# Antibody variants against a mycobacterial ANTAR domain-containing protein

Target, an ANTAR domain-containing protein from Mycobacteriaceae: MWPASWTNGYQNAPAQHLDQARTLHLAEGTLMALLRCRDRAAMDDLVEGARSACLSPYAVAAALVSVIAGDSAPDSQDPAHVLVRQRWGALLGL

Starting antibody Fv, with heavy (HC) and light (LC) chains each numbered sequentially: VH: EVQLLESGGGLVQPGGSLRLSCAASGFTFSSYAMSWVRQAPGKGLEWVSAISTSGSRTYYADSVKGRFTISRDNSKNTLYLQMNSLRAEDTAVYYCAKDGEGTEGFDFWGQGTLVTVSS VL: DIQMTQSPSSLSASVGDRVTITCRASQSIYDFLNWYQQKPGKAPKLLIYAADRLQSGVPSRFSGSGSGTDFTLTISSLQPEDFATYYCQQMYKYPLTFGQGTKVEIK

Predicted complex (target, then binder):
Amino acid sequence: MWPASWTNGYQNAPAQHLDQARTLHLAEGTLMALLRCRDRAAMDDLVEGARSACLSPYAVAAALVSVIAGDSAPDSQDPAHVLVRQRWGALLGL
Amino acid sequence: EVQLLESGGGLVQPGGSLRLSCAASGFTFSSYAMSWVRQAPGKGLEWVSAISTSGSRTYYADSVKGRFTISRDNSKNTLYLQMNSLRAEDTAVYYCAKDGEGTEGFDFWGQGTLVTVSS
Amino acid sequence: DIQMTQSPSSLSASVGDRVTITCRASQSIYDFLNWYQQKPGKAPKLLIYAADRLQSGVPSRFSGSGSGTDFTLTISSLQPEDFATYYCQQMYKYPLTFGQGTKVEIK
Repeated sequence: MWPASWTNGYQNAPAQHLDQARTLHLAEGTLMALLRCRDRAAMDDLVEGARSACLSPYAVAAALVSVIAGDSAPDSQDPAHVLVRQRWGALLGL
Repeated sequence: EVQLLESGGGLVQPGGSLRLSCAASGFTFSSYAMSWVRQAPGKGLEWVSAISTSGSRTYYADSVKGRFTISRDNSKNTLYLQMNSLRAEDTAVYYCAKDGEGTEGFDFWGQGTLVTVSS
Repeated sequence: DIQMTQSPSSLSASVGDRVTITCRASQSIYDFLNWYQQKPGKAPKLLIYAADRLQSGVPSRFSGSGSGTDFTLTISSLQPEDFATYYCQQMYKYPLTFGQGTKVEIK
């Protein structure tokens, strides 16, 4: 399902921006499930985590998706991966 | 009540240094990222720098990178901006700004402190 | 860096008018867009966040819309206290950036 921002900017957005929006929404849906909350509260938590560490929402979303997919090393020192494990690791069973 | 109180502004010659402080009260300072935002006389807002809750990560606008250093002391509820190698274009009112909750922007701002860089 | 461009740079309006200010990002910022109001000699005040969310205590005559690259701030019925400069700001990616501002003046 595409948010209005995706369809509204489709002609002017490079393909990587469309992939970034997909990643943001995958992370949002993951947090909705983990936190048992609605989409706004999930996005708020994603962004609050990102802002607390001065990271972009996309970097944190990509890290979250990578961690849940099993694509990241448990001891990764990438700041977004560290944040994901610190903030949501207990909920993820890590 | 949330309060942010900037200090340390003044008149300085080009090449000089100043250290700005922002005293925070009325909220858990260590739980929020903080920023400095400046405004040259008669001009718009320019984001200058941000610092994470712990101070472990910092970011700078290209115009100040290498000359300015943001820091915080969470035990004193104080945000700092060390400004070195000051230039005329650094003349501005400097605001301390608090990140809001979640997706909120800067929800509280100080009154600003004026920095004038002039011969 | 993401450039934010506001239109118009200034406008003149009468009390009761509907005022529309636009903001365009140089790349998609999704809905990570804030609007601020600033009166002379004062610090900015957050009005709208996440493109269309009204900050607590802000009158309902203010509304925001848009996503991606194109955003709009609307004042449905301009009041005397609304004569100010308005700034958009992206909070998606560092460095954070503001639009150049739109000054709303009395006609």

All structures and binding effects here are predictions, not measurements, and may be mistaken.

## HC Arg57→Met

Problem: True or false: HC Arg57→Met is predicted to outperform the template (the best design so far, here the starting antibody).

Solution: False, it is predicted to underperform badly. In CDR-H2, Arg57 hydrogen-bonds to the backbone of target Ala53 and rests against Ala53, Leu55 and Pro79. Methionine is long but cannot donate that bond, which may be why no reliable binding pose emerges.

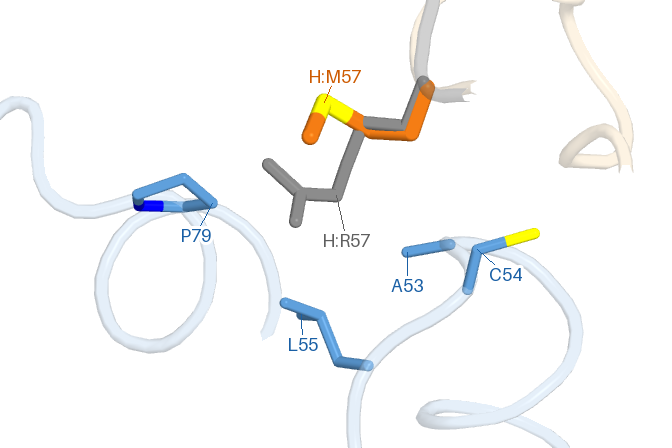
HC Arg57→Met overlaid on the template's pose near target Ala53, Leu55 and Pro79, with the old side chain gray, the new one orange and target residues blue. These views use one predicted model apiece and draw its polar contacts as dashes; the text follows the consensus of the predictions, so the two can differ.

## HC Arg57→Tyr

Problem: Classify the predicted effect of HC Arg57→Tyr on binding as increased, decreased or unchanged.

Solution: Greatly decreased, with no dependable pose. Tyrosine can donate a hydrogen bond, but its rigid ring probably cannot follow arginine's path to the target's Ala53 backbone.

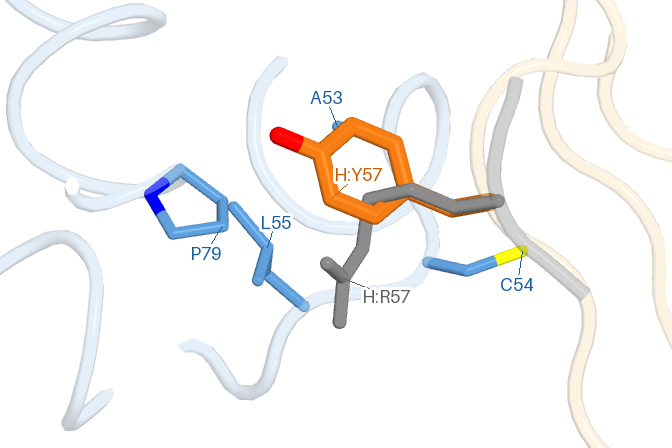
HC Arg57→Tyr overlaid on the template's pose near target Ala53, Leu55 and Pro79.

## LC Lys93→Gly

Problem: Is the LC Lys93→Gly variant expected to bind worse?

Solution: No, better, and it becomes the template. Lys93 in CDR-L3 has no stable target contact, and glycine only grazes target Ser56. Elsewhere, hydrogen bonds form from the HC Gly105 backbone to target Arg51 and from LC Tyr30 to target His25, while LC Tyr92 leaves target Pro57. The benefit seems indirect, perhaps from a more pliable loop.

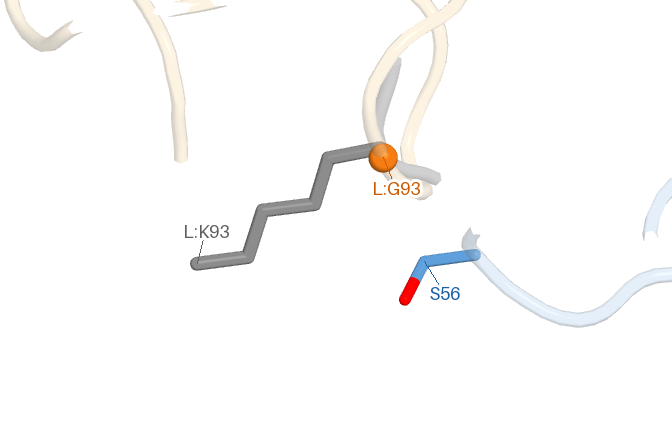
LC Lys93→Gly beside target Ser56.

## LC Phe32→Val

Problem: What is the expected binding outcome of LC Phe32→Val?

Solution: Probably diminished binding. Phe32 in CDR-L1 covers a hydrophobic patch of target Met43, Val47 and Pro57, whereas valine reaches only Val47. The pose shifts: LC Asp31 gains a salt bridge to target Arg40 but nears the like-charged Asp44, and HC Gly102 loses its backbone hydrogen bond to target Glu48. Valine appears too small for the patch.

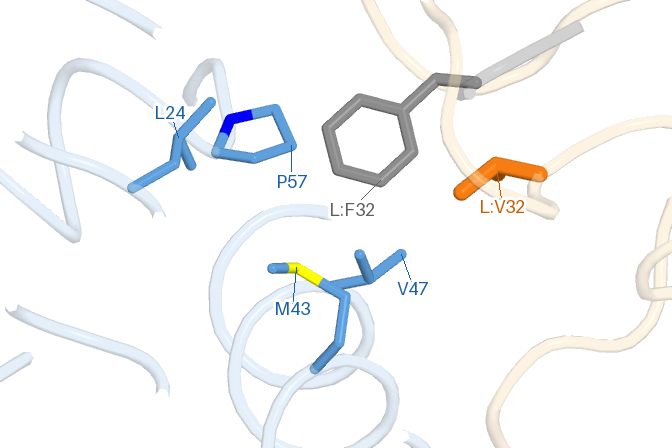
LC Phe32→Val with target Leu24, Met43, Val47 and Pro57.

## HC Gly100→Asp

Problem: Would HC Gly100→Asp be predicted to bind better or worse than the template?

Solution: Far worse, and the model cannot place the antibody with confidence. Gly100 in CDR-H3 just brushes target Arg51. Aspartate might in principle pair with that arginine, but the loop may lack room for a side chain or need glycine's flexibility.

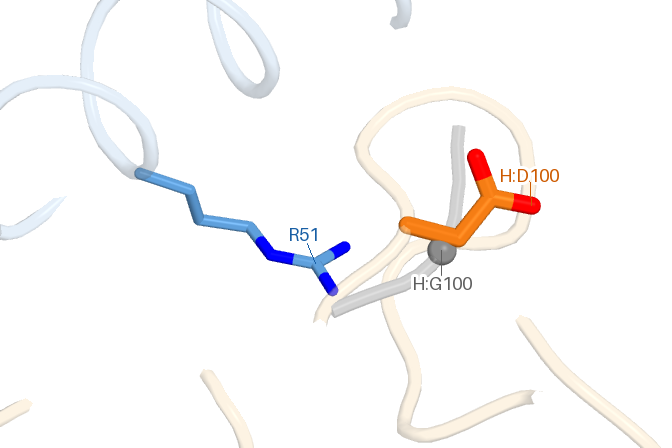
HC Gly100→Asp overlaid on the template's pose near target Arg51.

## HC Arg57→Tyr / LC Phe32→Trp

Problem: After HC Arg57→Tyr / LC Phe32→Trp, does predicted binding go down?

Solution: Yes, it goes down. Tyr57 lies against target Ala53 and Pro79 but lacks arginine's hydrogen bond and its Leu55 contact, and nearby HC Ser52 leaves target Cys54. Trp32 keeps the hydrophobic patch and adds target Leu24. The earlier tyrosine result makes position 57 the likelier liability, but tryptophan's own effect is not isolated.

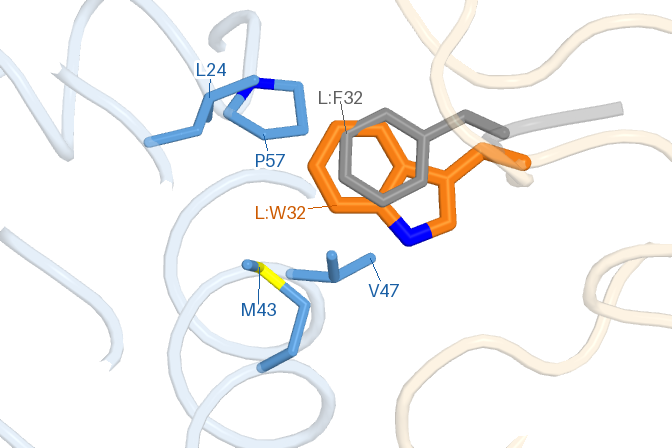
LC Phe32→Trp with target Leu24, Met43, Val47 and Pro57.

## HC Thr53→Ser

Problem: True or false: HC Thr53→Ser is predicted to outperform the template.

Solution: False, the two roughly tie, and the template stays. Serine keeps this CDR-H2 position's hydrogen bonding to the backbone of target Ser52 and gives up only the packing against that residue. Threonine's methyl group seems dispensable.

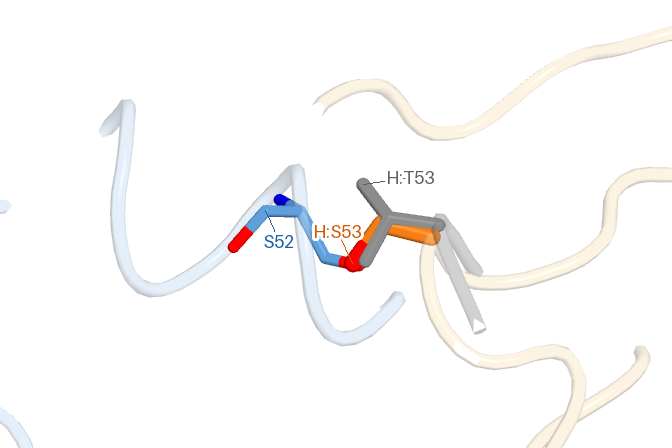
HC Thr53→Ser beside target Ser52.

## HC Arg57→Thr

Problem: Classify the predicted effect of HC Arg57→Thr on binding as increased, decreased or unchanged.

Solution: Decreased. Threonine only skims target Ala53 and Cys54, losing arginine's hydrogen bond and its packing on Leu55 and Pro79. HC Thr53 also loses a hydrogen bond to target Ser52. Together, the replacements suggest that position 57 needs both flexible reach and a donor at the tip.

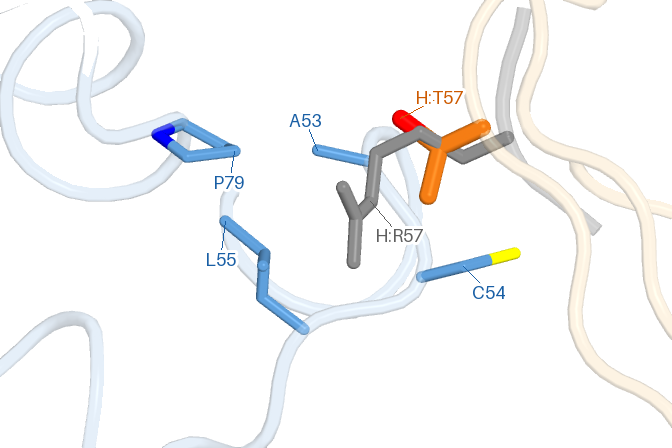
HC Arg57→Thr with target Ala53, Cys54, Leu55 and Pro79.

## HC Glu101→Leu

Problem: Is the HC Glu101→Leu variant expected to bind worse?

Solution: No, about equally, so the template is kept. Glu101 in CDR-H3 sits near the like-charged target Glu48, and leucine replaces that repulsion with packing. LC Tyr94 gains a hydrogen bond to target Arg51, but HC Gly102 loses its backbone bonds to Glu48 and Arg51, and HC Thr53 loses a bond to target Ser52. The gains and losses may cancel.

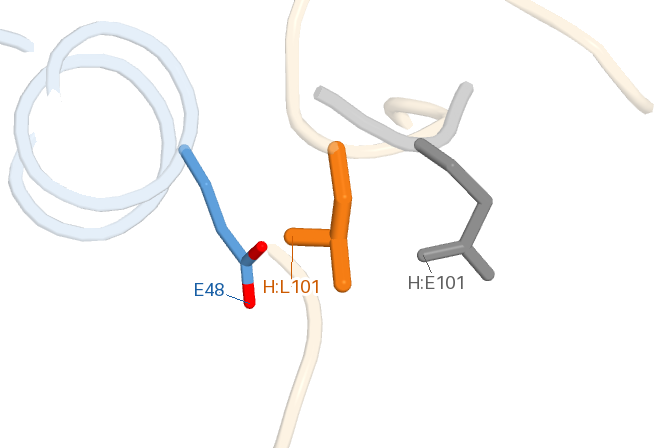
HC Glu101→Leu beside target Glu48.

## HC Gly105→Ala

Problem: What is the expected binding outcome of HC Gly105→Ala?

Solution: Probably much diminished binding, with no trustworthy pose. Gly105 in CDR-H3 hydrogen-bonds to target Arg51 through its backbone. Alanine has the same backbone atoms, so its methyl group presumably crowds the site or disfavors the loop's shape.

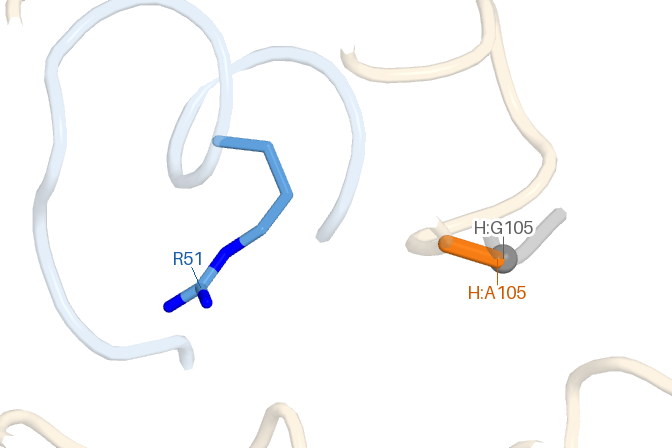
HC Gly105→Ala near target Arg51.

## HC Thr103→Arg / LC Arg53→Glu

Problem: Would HC Thr103→Arg / LC Arg53→Glu be predicted to bind better or worse than the template?

Solution: Better, and both mutations enter the template. In CDR-H3, Thr103 hydrogen-bonds to target Asp44 and touches Val47. Arginine forms a salt bridge and a backbone hydrogen bond with Asp44 and lies along Met43 and Val47, though it approaches the like-charged Arg40.

In CDR-L2, Arg53 pairs with target Asp44 but also presses against Arg40, whereas glutamate forms a salt bridge with Arg40. Each of these target charges now has an opposite partner, a plausible source of the gain, though neither mutation can be credited alone.

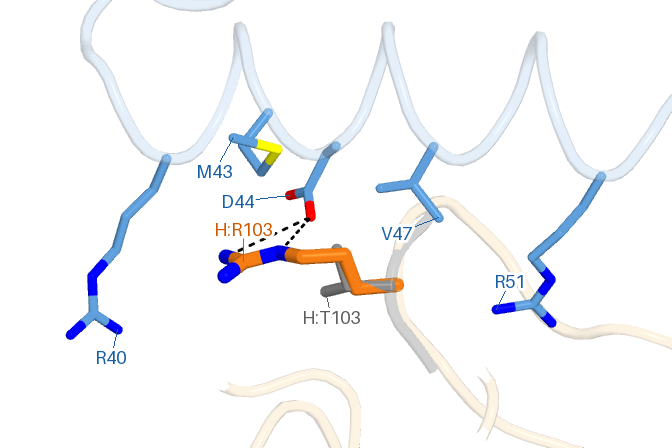
HC Thr103→Arg with target Arg40, Met43, Asp44, Val47 and Arg51.

## LC Phe32→Val / LC Tyr94→Arg

Problem: Does LC Phe32→Val / LC Tyr94→Arg lower predicted binding?

Solution: Yes, sharply, and no convincing pose remains. The variant removes the rings that cover target Met43, Val47 and Pro57 (Phe32) and target Cys54 and Leu55 (Tyr94, in CDR-L3). Valine is already unfavorable alone, and arginine may add to the damage by bringing positive charge near target Arg51.

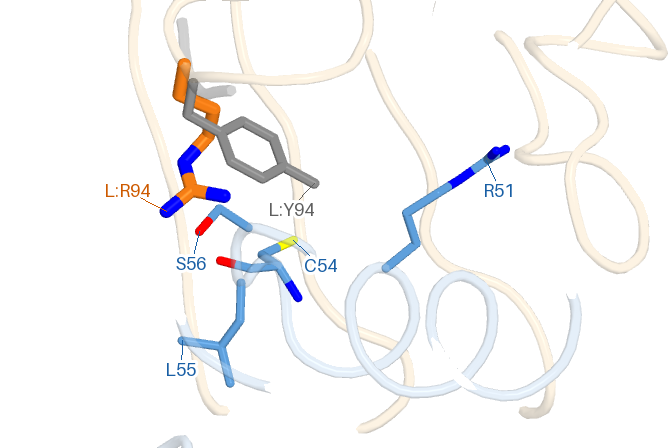
LC Tyr94→Arg overlaid on the template's pose near target Arg51, Cys54, Leu55 and Ser56.

## LC Leu96→Tyr

Problem: True or false: LC Leu96→Tyr is predicted to outperform the template.

Solution: True, and it becomes the template. Leu96 in CDR-L3 makes no lasting target contact. Tyrosine touches target Arg51 only lightly, while HC Asp99 loses its salt bridge and packing with that arginine. These contacts do not explain the gain.

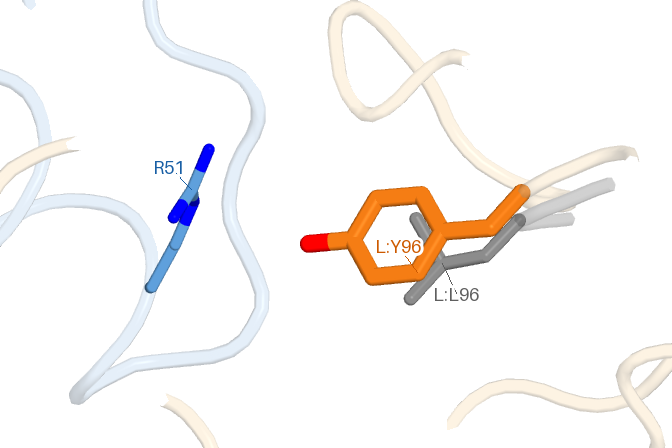
LC Leu96→Tyr beside target Arg51.

## LC Tyr96→Phe

Problem: Classify the predicted effect of LC Tyr96→Phe on binding as increased, decreased or unchanged.

Solution: Essentially unchanged, so tyrosine stays. The light touch on target Arg51 disappears, as does HC Gly102's backbone hydrogen bond to it. The tie suggests that the ring matters more than the hydroxyl, perhaps by supporting the neighboring loops.

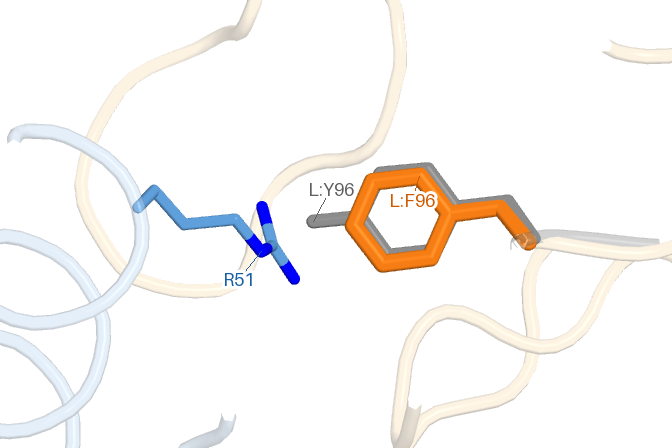
LC Tyr96→Phe near target Arg51.

## HC Arg103→Phe / LC Tyr92→Arg

Problem: Is the HC Arg103→Phe / LC Tyr92→Arg variant expected to bind worse?

Solution: Yes, far worse, with no credible pose. Phenylalanine cannot keep Arg103's salt bridge to target Asp44, and arginine replaces the CDR-L3 tyrosine that hydrogen-bonds to target Gln20. Either change, or both, could be responsible.

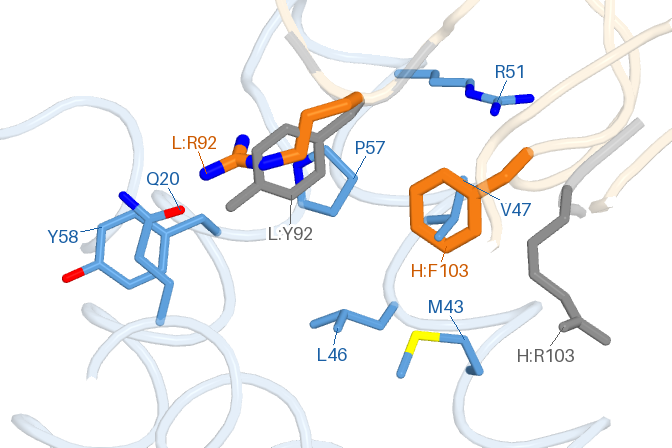
HC Arg103→Phe / LC Tyr92→Arg overlaid on the template's pose near target Gln20, Met43, Val47, Arg51 and Tyr58.

## HC Thr53→Pro / LC Phe32→Leu

Problem: What is the expected binding outcome of HC Thr53→Pro / LC Phe32→Leu?

Solution: Probably much diminished binding, as the pose becomes uncertain. Proline has neither a backbone NH nor a hydroxyl, so it likely disrupts the hydrogen bonding to target Ser52 that serine preserves. Leucine may cover target Met43, Val47 and Pro57 less fully than phenylalanine. Their effects cannot be separated.

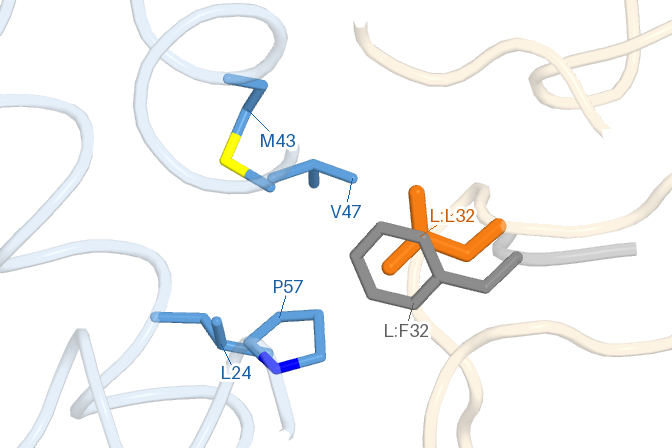
LC Phe32→Leu with target Leu24, Met43, Val47 and Pro57.

## HC Ser52→Trp

Problem: Would HC Ser52→Trp be predicted to bind better or worse than the template?

Solution: Much worse, without a well-defined pose. Ser52 in CDR-H2 fits against target Ala53 and Cys54, where a helix gives way to a loop. Tryptophan is probably too bulky for so close an approach.

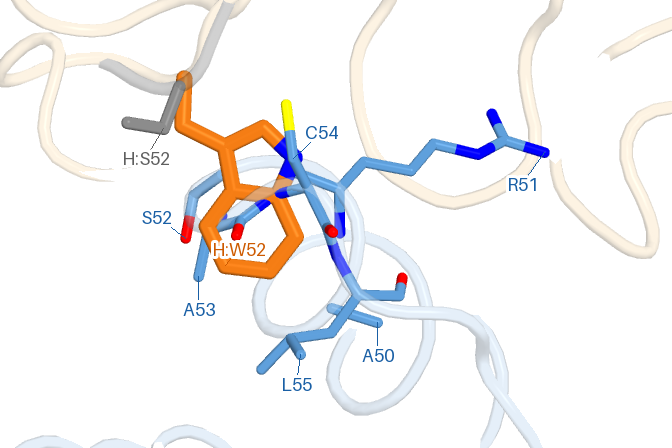
HC Ser52→Trp overlaid on the template's pose near target Arg51, Ser52, Ala53 and Cys54.

## LC Tyr30→His

Problem: After LC Tyr30→His, does predicted binding drop?

Solution: No, it stays about level, and the template is retained. Both rings rest on target Leu24 from CDR-L1, so the smaller one seems sufficient.

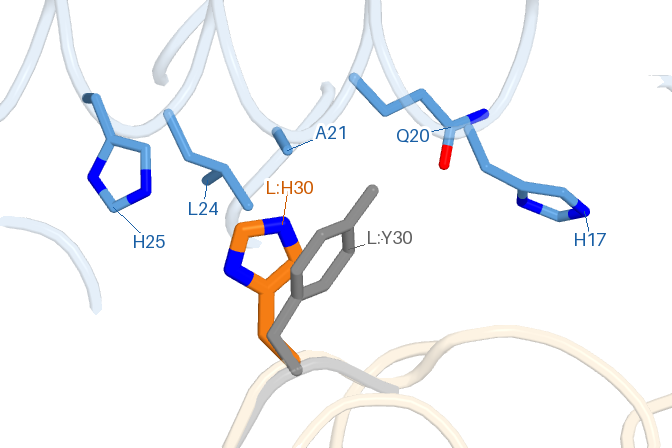
LC Tyr30→His with target His17, Gln20, Leu24 and His25.

## The resulting design

The best design carries HC Thr103→Arg / LC Arg53→Glu / LC Lys93→Gly / LC Leu96→Tyr. It is predicted to bind far better than the starting antibody, with a confidently modelled interface.

Final sequence: VH: EVQLLESGGGLVQPGGSLRLSCAASGFTFSSYAMSWVRQAPGKGLEWVSAISTSGSRTYYADSVKGRFTISRDNSKNTLYLQMNSLRAEDTAVYYCAKDGEGREGFDFWGQGTLVTVSS VL: DIQMTQSPSSLSASVGDRVTITCRASQSIYDFLNWYQQKPGKAPKLLIYAADELQSGVPSRFSGSGSGTDFTLTISSLQPEDFATYYCQQMYGYPYTFGQGTKVEIK

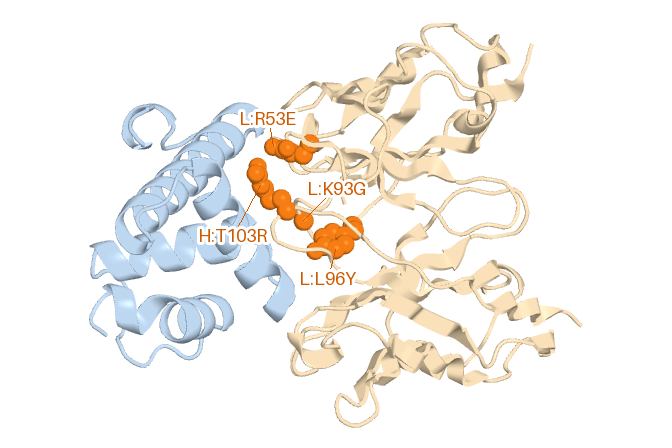
The whole final complex, with the target pale blue, the antibody pale orange and side chains that differ from the start as orange spheres.

## What this target wants from a binder

The predictions favor opposite charges for the target's Asp44 and Arg40, supplied together by HC Arg103 and LC Glu53. They favor an aromatic ring at LC 32 over target Met43, Val47 and Pro57, with LC Tyr92 bonding to target Gln20 and LC Tyr94 covering Cys54 and Leu55.

Around target Ser52 to Leu55, the preferred residues are a small one at HC 52, threonine or serine at HC 53, and arginine at HC 57. Near target Arg51, which the CDR-H3 backbone hydrogen-bonds to, glycines at HC 100 and 105 are worth keeping. Glycine at LC 93 and an aromatic at LC 96 also help in the models, despite little direct contact, while HC 101 tolerates leucine and LC 30 histidine.

The predictions argue against replacing HC Arg57, shrinking LC Phe32, or adding bulk at HC 52, 100 or 105.